Biochemist: The target is a Vibrio phage integrase SAM-like domain-containing protein: MKIRPQETIREAIDKNVDFRKHTVAPSTLRADKSKAQKLKAYLPNRPVGEFTHSDIHDIVNKLHRRYKNKTINEYLSILRAVFKRAKRDGVIEIDPMEGIDNLSVVNLEPMPFEKSEIKKCTIHL

The starting minibinder is: MSFKNLSKKEKIEIKDMIAKRMSALMNEQVDEETIQLMVADIMDELEETTEDVSSEKFQKKIDKLLKDFQKIVEEANQ

Where do they meet?

Structural biologist: The binder's second and third helices cover a mostly helical patch of the target, where Tyr42 and Leu43 offer hydrophobic surface, Gln37 and Tyr67 offer hydrogen bonds, and Lys38, Lys62, Arg65 and Arg66 supply positive charge. All structures and binding outcomes here are computed, not measured. Each mutant is compared with the template, the best binder up to that point.

Biochemist: Take Glu28Gly+Glu45Asp. The binder's Glu28 is in a loop with no stable target contact, while Glu45, in helix 2, forms a salt bridge with the target's Arg66. Does it gain or lose affinity?

Structural biologist: It gains predicted affinity and becomes the template. Gly28 stays clear, and Asp45 keeps the bridge. The target's Arg66 gains a backbone hydrogen bond with binder Asp41 but loses packing against binder Asp68 and Ile72. The shorter acid may reposition the arginine, though neither mutation is tested alone.

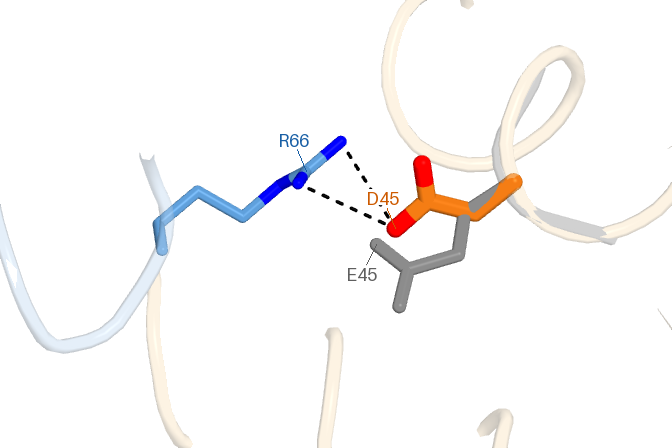
Glu45Asp beside target Arg66, with the old side chain gray, the new one orange and target residues blue. Each close-up shows one of several predicted models, with close polar atoms joined by dashes; the text counts only contacts that most of the models share.

Biochemist: In helix 2, Leu37 rests on the target's Ser34, Gln37 and Lys38, and Asp41 bonds to its Lys38, Arg66 and Tyr67. What does Leu37Tyr+Asp41Val do to the interaction?

Structural biologist: It loosens it greatly in the prediction, leaving no reliable pose. Valine cannot replace the carboxylate's polar bonds, and tyrosine may be too bulky.

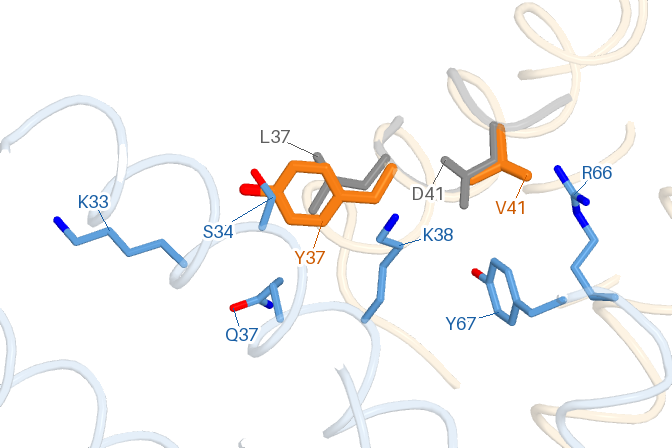
Leu37Tyr+Asp41Val on the template's pose, near target Gln37, Lys38 and Tyr67.

Biochemist: Val30 is a loop residue with no lasting hold on the target. Is complex formation favoured or disfavoured by Val30Thr?

Structural biologist: Strongly disfavoured, as modelled. Thr30 makes no steady contact either, yet the binder shifts. Its Asp31 and Thr34 lose hydrogen bonds to the target's Gln37, and its Glu33 and Thr34 engage the target's Arg10. Perhaps valine helps shape the loop.

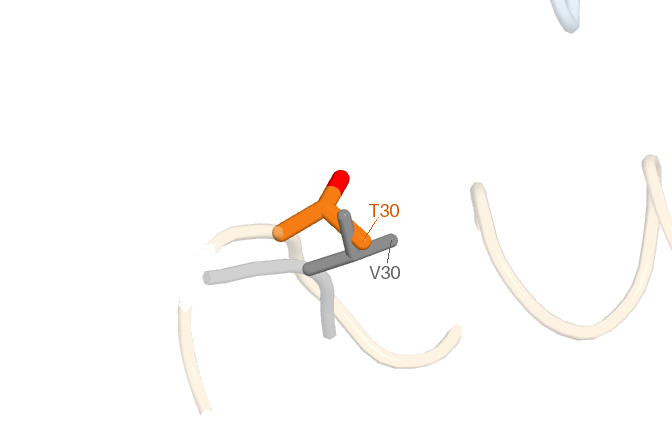
Val30Thr, with the old binder laid onto the new pose.

Biochemist: Glu33Phe+Leu37Ser replaces helix 2 residues that both lean on the target's Gln37. Is affinity gained or lost?

Structural biologist: Much predicted affinity is lost, and the placement becomes uncertain. Serine probably cannot cover the surface that leucine does, though the phenylalanine may contribute.

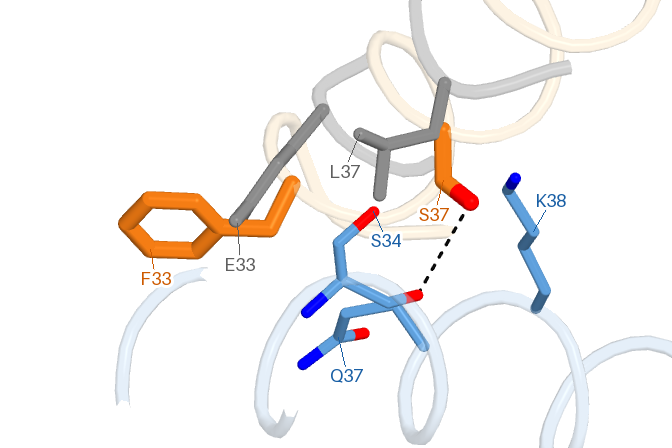
Glu33Phe+Leu37Ser near target Ser34, Gln37 and Lys38.

Biochemist: What does Thr49Ser do, at a loop position off the interface?

Structural biologist: Nothing notable; the modelled interaction holds, and the template stays. Ser49 is also out of contact, so the missing methyl seems unimportant.

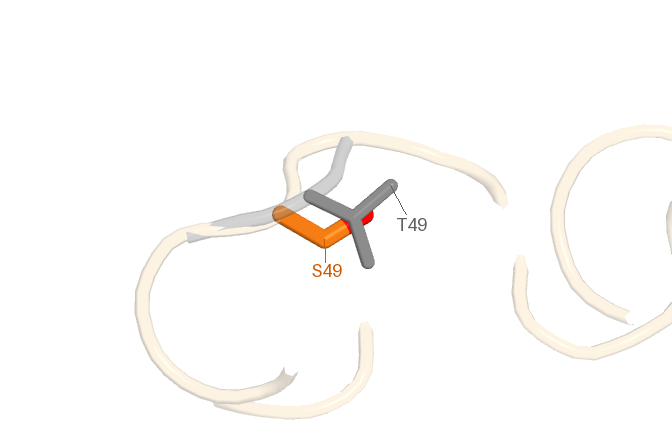
Thr49Ser, with no target residue close enough to draw.

Biochemist: In helix 3, Ile72 touches the target's Tyr42 and Arg65, and Ala76 its Tyr42 and Leu43. Does Ile72Val+Ala76Leu favour the complex?

Structural biologist: It is predicted to disfavour it heavily. Val72 keeps the same partners, while Leu76 retains Tyr42 but trades Leu43 for the target's Ile59 and Lys62. Binder Asp41 loses its backbone hydrogen bond with target Arg66. The larger residue at 76 may disturb the helix's seating.

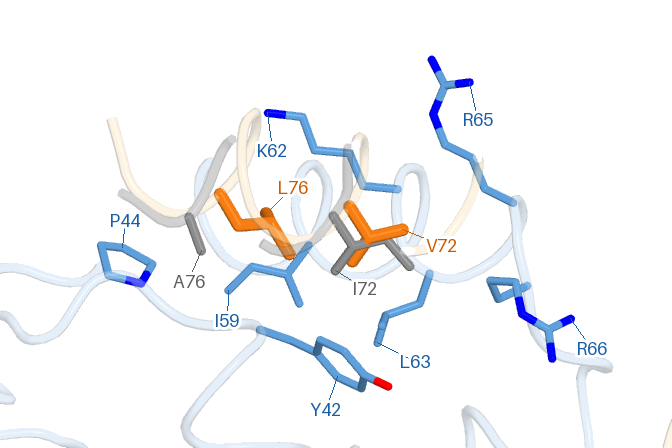
Ile72Val+Ala76Leu near target Tyr42, Ile59, Lys62 and Arg65.

Biochemist: Gln59Lys+Lys71Ile is also in helix 3. Gln59 has no steady partner, and Lys71 lies against the target's Arg65. What happens to affinity?

Structural biologist: Predicted affinity rises, and both mutations join the template. Lys59 stays out of contact, and Ile71 packs against the arginine. That arginine now forms a salt bridge with binder Asp68 instead of Glu75, and leaves Ile72. Relief of repulsion between like charges is a plausible reason, although Lys71Ile is not isolated.

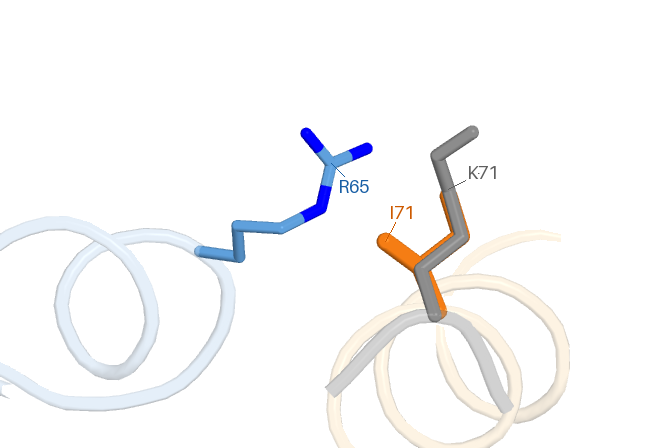
Lys71Ile beside target Arg65.

Biochemist: Phe69, in helix 3, nestles among the target's Tyr42, Arg66 and Tyr67. Does Phe69Tyr tighten or loosen the interaction?

Structural biologist: It loosens it sharply in the model, with no convincing pose. The only addition is a hydroxyl, so I infer there is no room for a longer side chain.

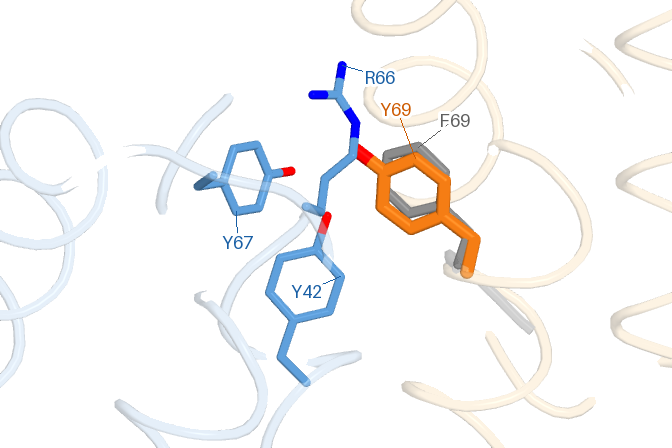
Phe69Tyr on the template's pose, among target Tyr42, Arg66 and Tyr67.

Biochemist: Met38, in helix 2, touches the target's Tyr42, and Asp41 bridges to its Lys38. Is the complex favoured by Met38Val+Asp41Gln?

Structural biologist: It is strongly disfavoured in the prediction, which finds no dependable arrangement. Valine lacks methionine's reach and glutamine lacks aspartate's charge; either could matter.

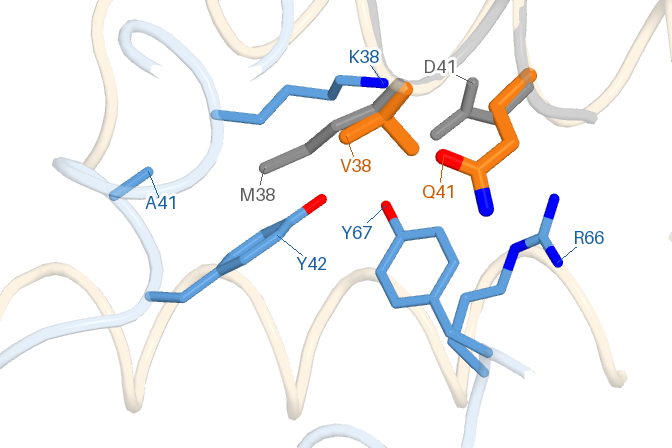
Met38Val+Asp41Gln on the template's pose, near target Lys38, Tyr42 and Tyr67.

Biochemist: Thr34, in helix 2, hydrogen-bonds to the target's Gln37, while Val73, in helix 3, just grazes its Ala41. Does Thr34Asn+Val73Trp gain affinity or lose it?

Structural biologist: It is expected to lose a great deal, and the binder has no clear placement. Asparagine changes the hydrogen-bonding geometry, and tryptophan may crowd the interface.

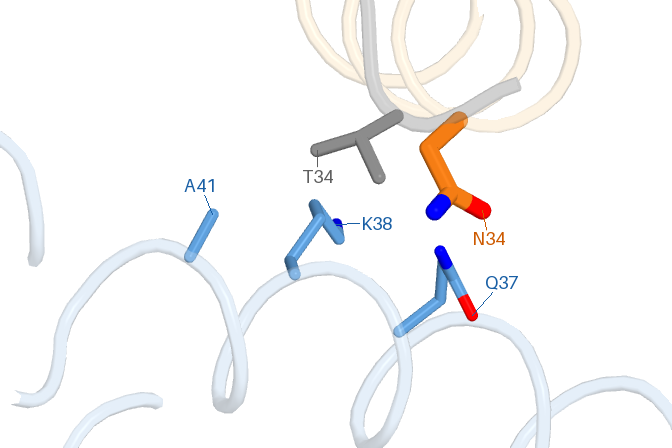
Thr34Asn on the template's pose, near target Gln37, Lys38 and Ala41.

Biochemist: In helix 3, Lys64 only brushes the target's Arg65, while Asp68 forms a salt bridge with it. What does Lys64Gln+Asp68Tyr do?

Structural biologist: It greatly loosens the predicted interaction. Gln64 has no stable contact. Tyr68 lies on the target's Arg65 and Arg66 and hydrogen-bonds to the backbone of its Lys62, which also gains a salt bridge with binder Glu75. Those gains apparently don't offset losing the Asp68 bridge and Ile71's packing.

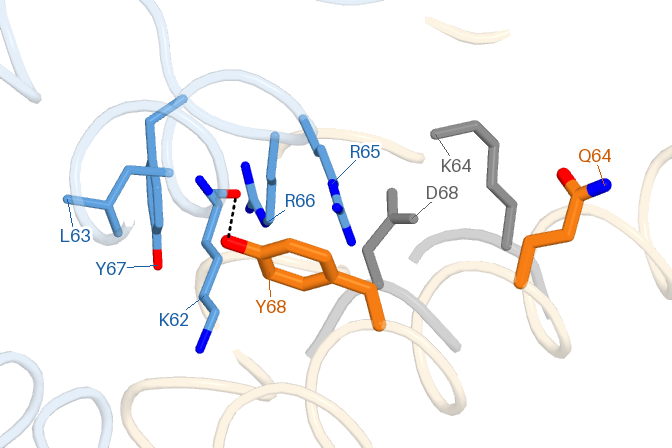
Lys64Gln+Asp68Tyr near target Lys62, Arg65 and Arg66.

Biochemist: Does Phe69His, at the ring touching the target's Tyr42, Arg66 and Tyr67, favour or disfavour the complex?

Structural biologist: The prediction favours it, and this becomes the template. His69 hydrogen-bonds to the target's Tyr42 and Arg66 and still packs on the arginine. Binder Thr34, Asp68 and Val73 gain packing, while Glu33 loses it. A compact ring seems to place polar atoms usefully where the longer tyrosine cannot.

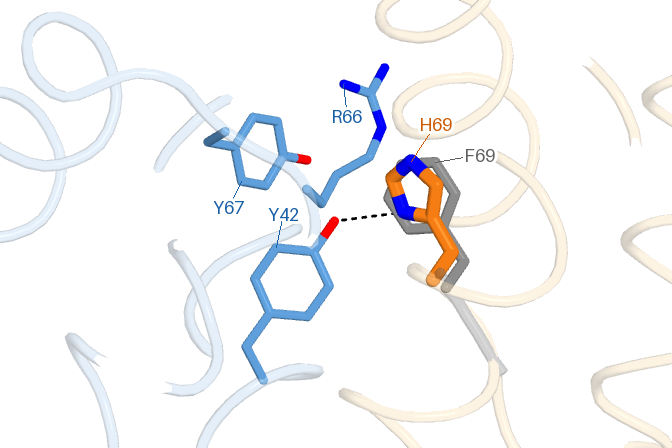
Phe69His among target Tyr42, Arg66 and Tyr67.

Biochemist: Glu33 now only skims the target's Gln37, and Asp45 pairs with its Arg66. How does Glu33Ala+Asp45Lys affect affinity?

Structural biologist: Computed affinity falls steeply, without a trustworthy pose. The likelier cause is lysine facing a positive arginine, where either acid forms a salt bridge.

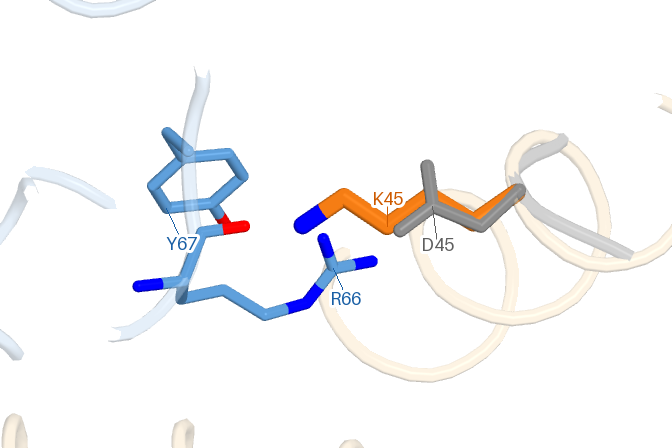
Asp45Lys on the template's pose, near target Arg66 and Tyr67.

Biochemist: His69 bonds to the target's Tyr42 and Arg66, and Glu75, in helix 3, rests on its Lys62. What does His69Leu+Glu75Lys do to the interaction?

Structural biologist: It loosens it considerably, as modelled. Leu69 touches only Tyr42, Lys75 has no steady partner, and binder Thr34 and Asp68 lose some packing. Both the missing hydrogen bonds and the added positive charge could be responsible.

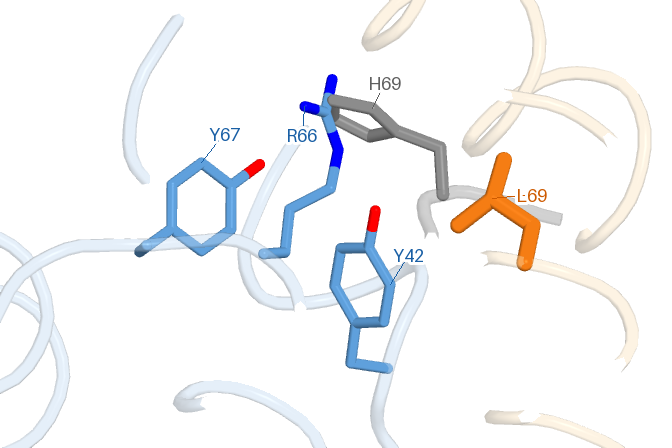
His69Leu near target Tyr42, Arg66 and Tyr67.

Biochemist: Thr34 sits against the target's Gln37 and Lys38, and Met38 against its Tyr42. Is the complex favoured by Thr34Asp+Met38Glu?

Structural biologist: It is heavily disfavoured in the prediction, and no pose is convincing. Even on a positive target, acids probably pay a price for shedding water at packing positions.

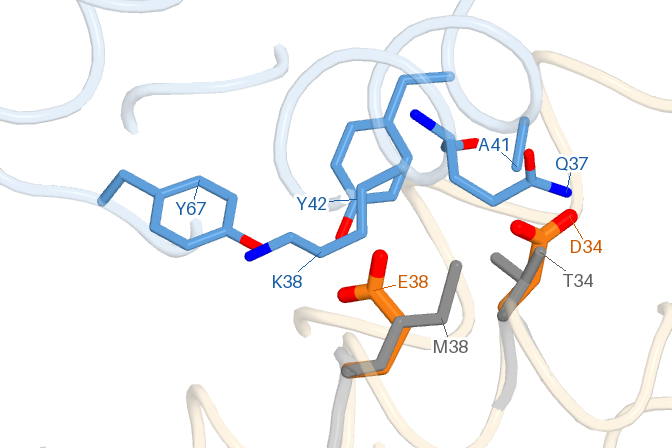
Thr34Asp+Met38Glu on the template's pose, near target Gln37, Lys38 and Tyr42.

Biochemist: Thr34Leu+Ile71Trp changes the residues against the target's Gln37 and Arg65, respectively. Is that an affinity gain or loss?

Structural biologist: A large predicted loss, with the placement unresolved. Leucine cannot make threonine's hydrogen bond, and tryptophan may be oversized.

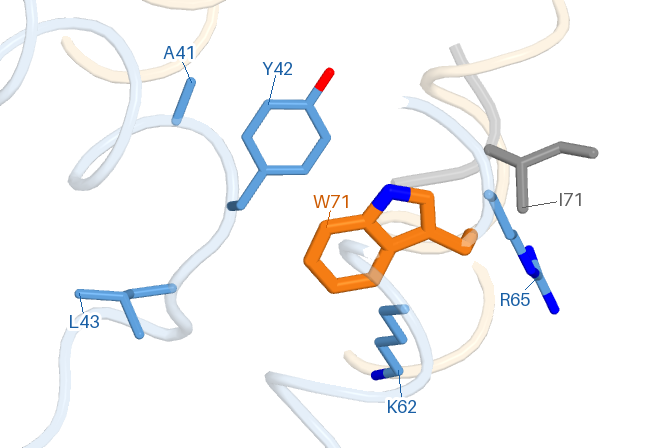
Ile71Trp with target Tyr42, Lys62 and Arg65.

Biochemist: Thr34 and Leu37 both cover the target's Gln37 and Lys38. What does Thr34Phe+Leu37His do?

Structural biologist: It loosens the modelled interaction severely, leaving no credible pose. Rings may fit poorly against this target helix, though these mutations cannot be judged separately.

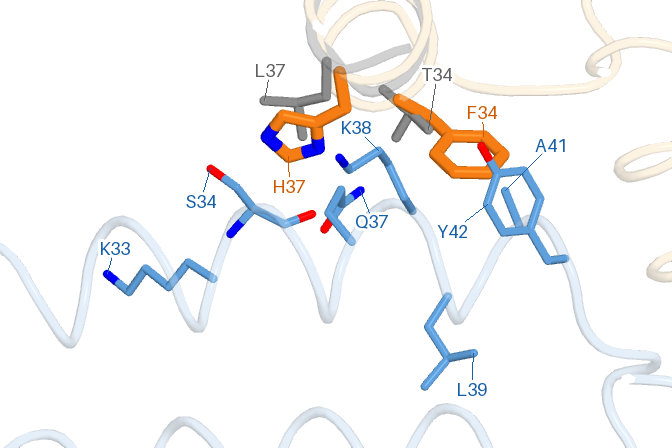
Thr34Phe+Leu37His on the template's pose, near target Ser34, Gln37 and Lys38.

Biochemist: Ala76 lies against the target's Tyr42 and Leu43. Does Ala76Glu favour or disfavour complex formation?

Structural biologist: It strongly disfavours it in the prediction, and the binder finds no reliable position. Glutamate brings bulk and charge to a hydrophobic spot. Together with the leucine mutant, that suggests space is tight.

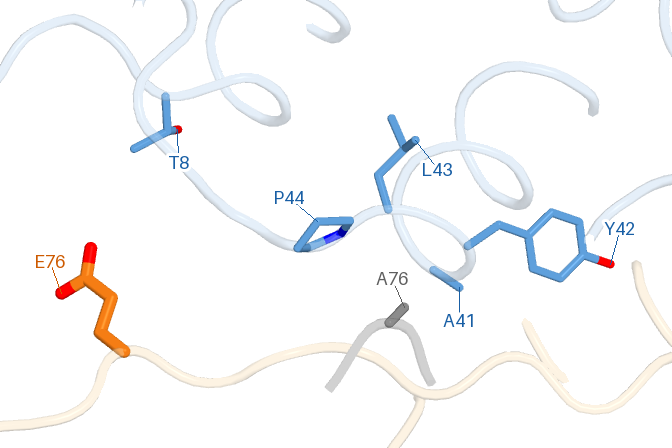
Ala76Glu on the template's pose, near target Tyr42, Leu43 and Pro44.

Biochemist: Asp41 engages the target's Lys38, Arg66 and Tyr67, and Ile71 its Arg65. Does Asp41Gln+Ile71Leu gain or lose affinity?

Structural biologist: It loses much predicted affinity, with no well-defined pose. Leucine is a modest change, so I suspect the lost carboxylate, although Asp41 is never mutated alone.

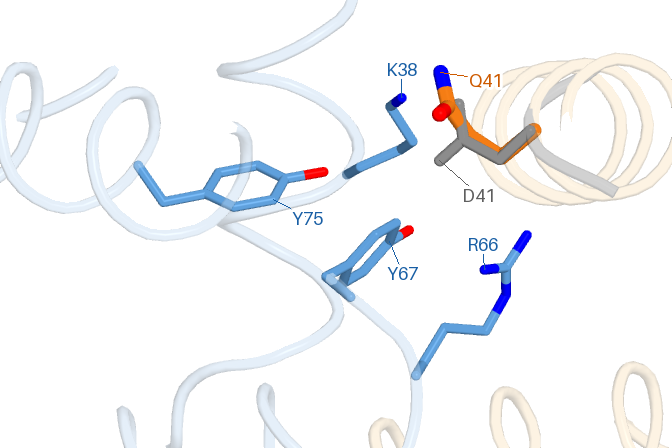
Asp41Gln on the template's pose, near target Lys38, Arg66 and Tyr67.

Biochemist: Which design is best overall?

Structural biologist: The one carrying Glu28Gly+Glu45Asp+Gln59Lys+Phe69His+Lys71Ile. It has a confidently modelled interface and is predicted to bind far better than the starting binder.

Its sequence is: MSFKNLSKKEKIEIKDMIAKRMSALMNGQVDEETIQLMVADIMDDLEETTEDVSSEKFKKKIDKLLKDHQIIVEEANQ

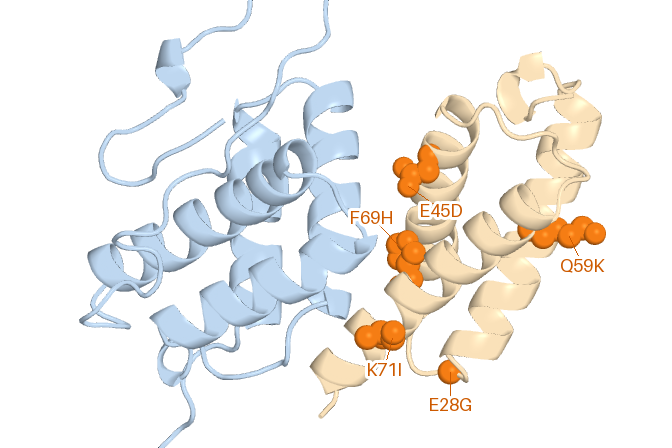
The final complex, with the target pale blue, the binder pale orange and side chains that differ from the start as orange spheres.

Biochemist: So what does this target want from a binder?

Structural biologist: The predictions favour acids facing its basic residues: binder Asp41 at the target's Lys38 and Tyr67, Asp45 at its Arg66, and Asp68 and Glu75 near its Arg65 and Lys62. Beside the target's Arg65, they favour neutral Ile71 over lysine.

Around the target's Tyr42, they favour close hydrophobic packing from binder Met38, Ile72, Val73 and a small Ala76. Position 69 does best with histidine, a compact ring that can hydrogen-bond. Against the target's Gln37 and Lys38, they favour a small hydroxyl-bearing Thr34 and an aliphatic Leu37.

They argue against positive charge facing the basic patch, acids at hydrophobic packing positions, and added bulk at tight spots such as 69 and 76. Many of these preferences come from paired mutations, so they remain inferences. The models also favour leaving the binder's Val30 alone, since even a loop residue that makes no steady contact can alter the pose.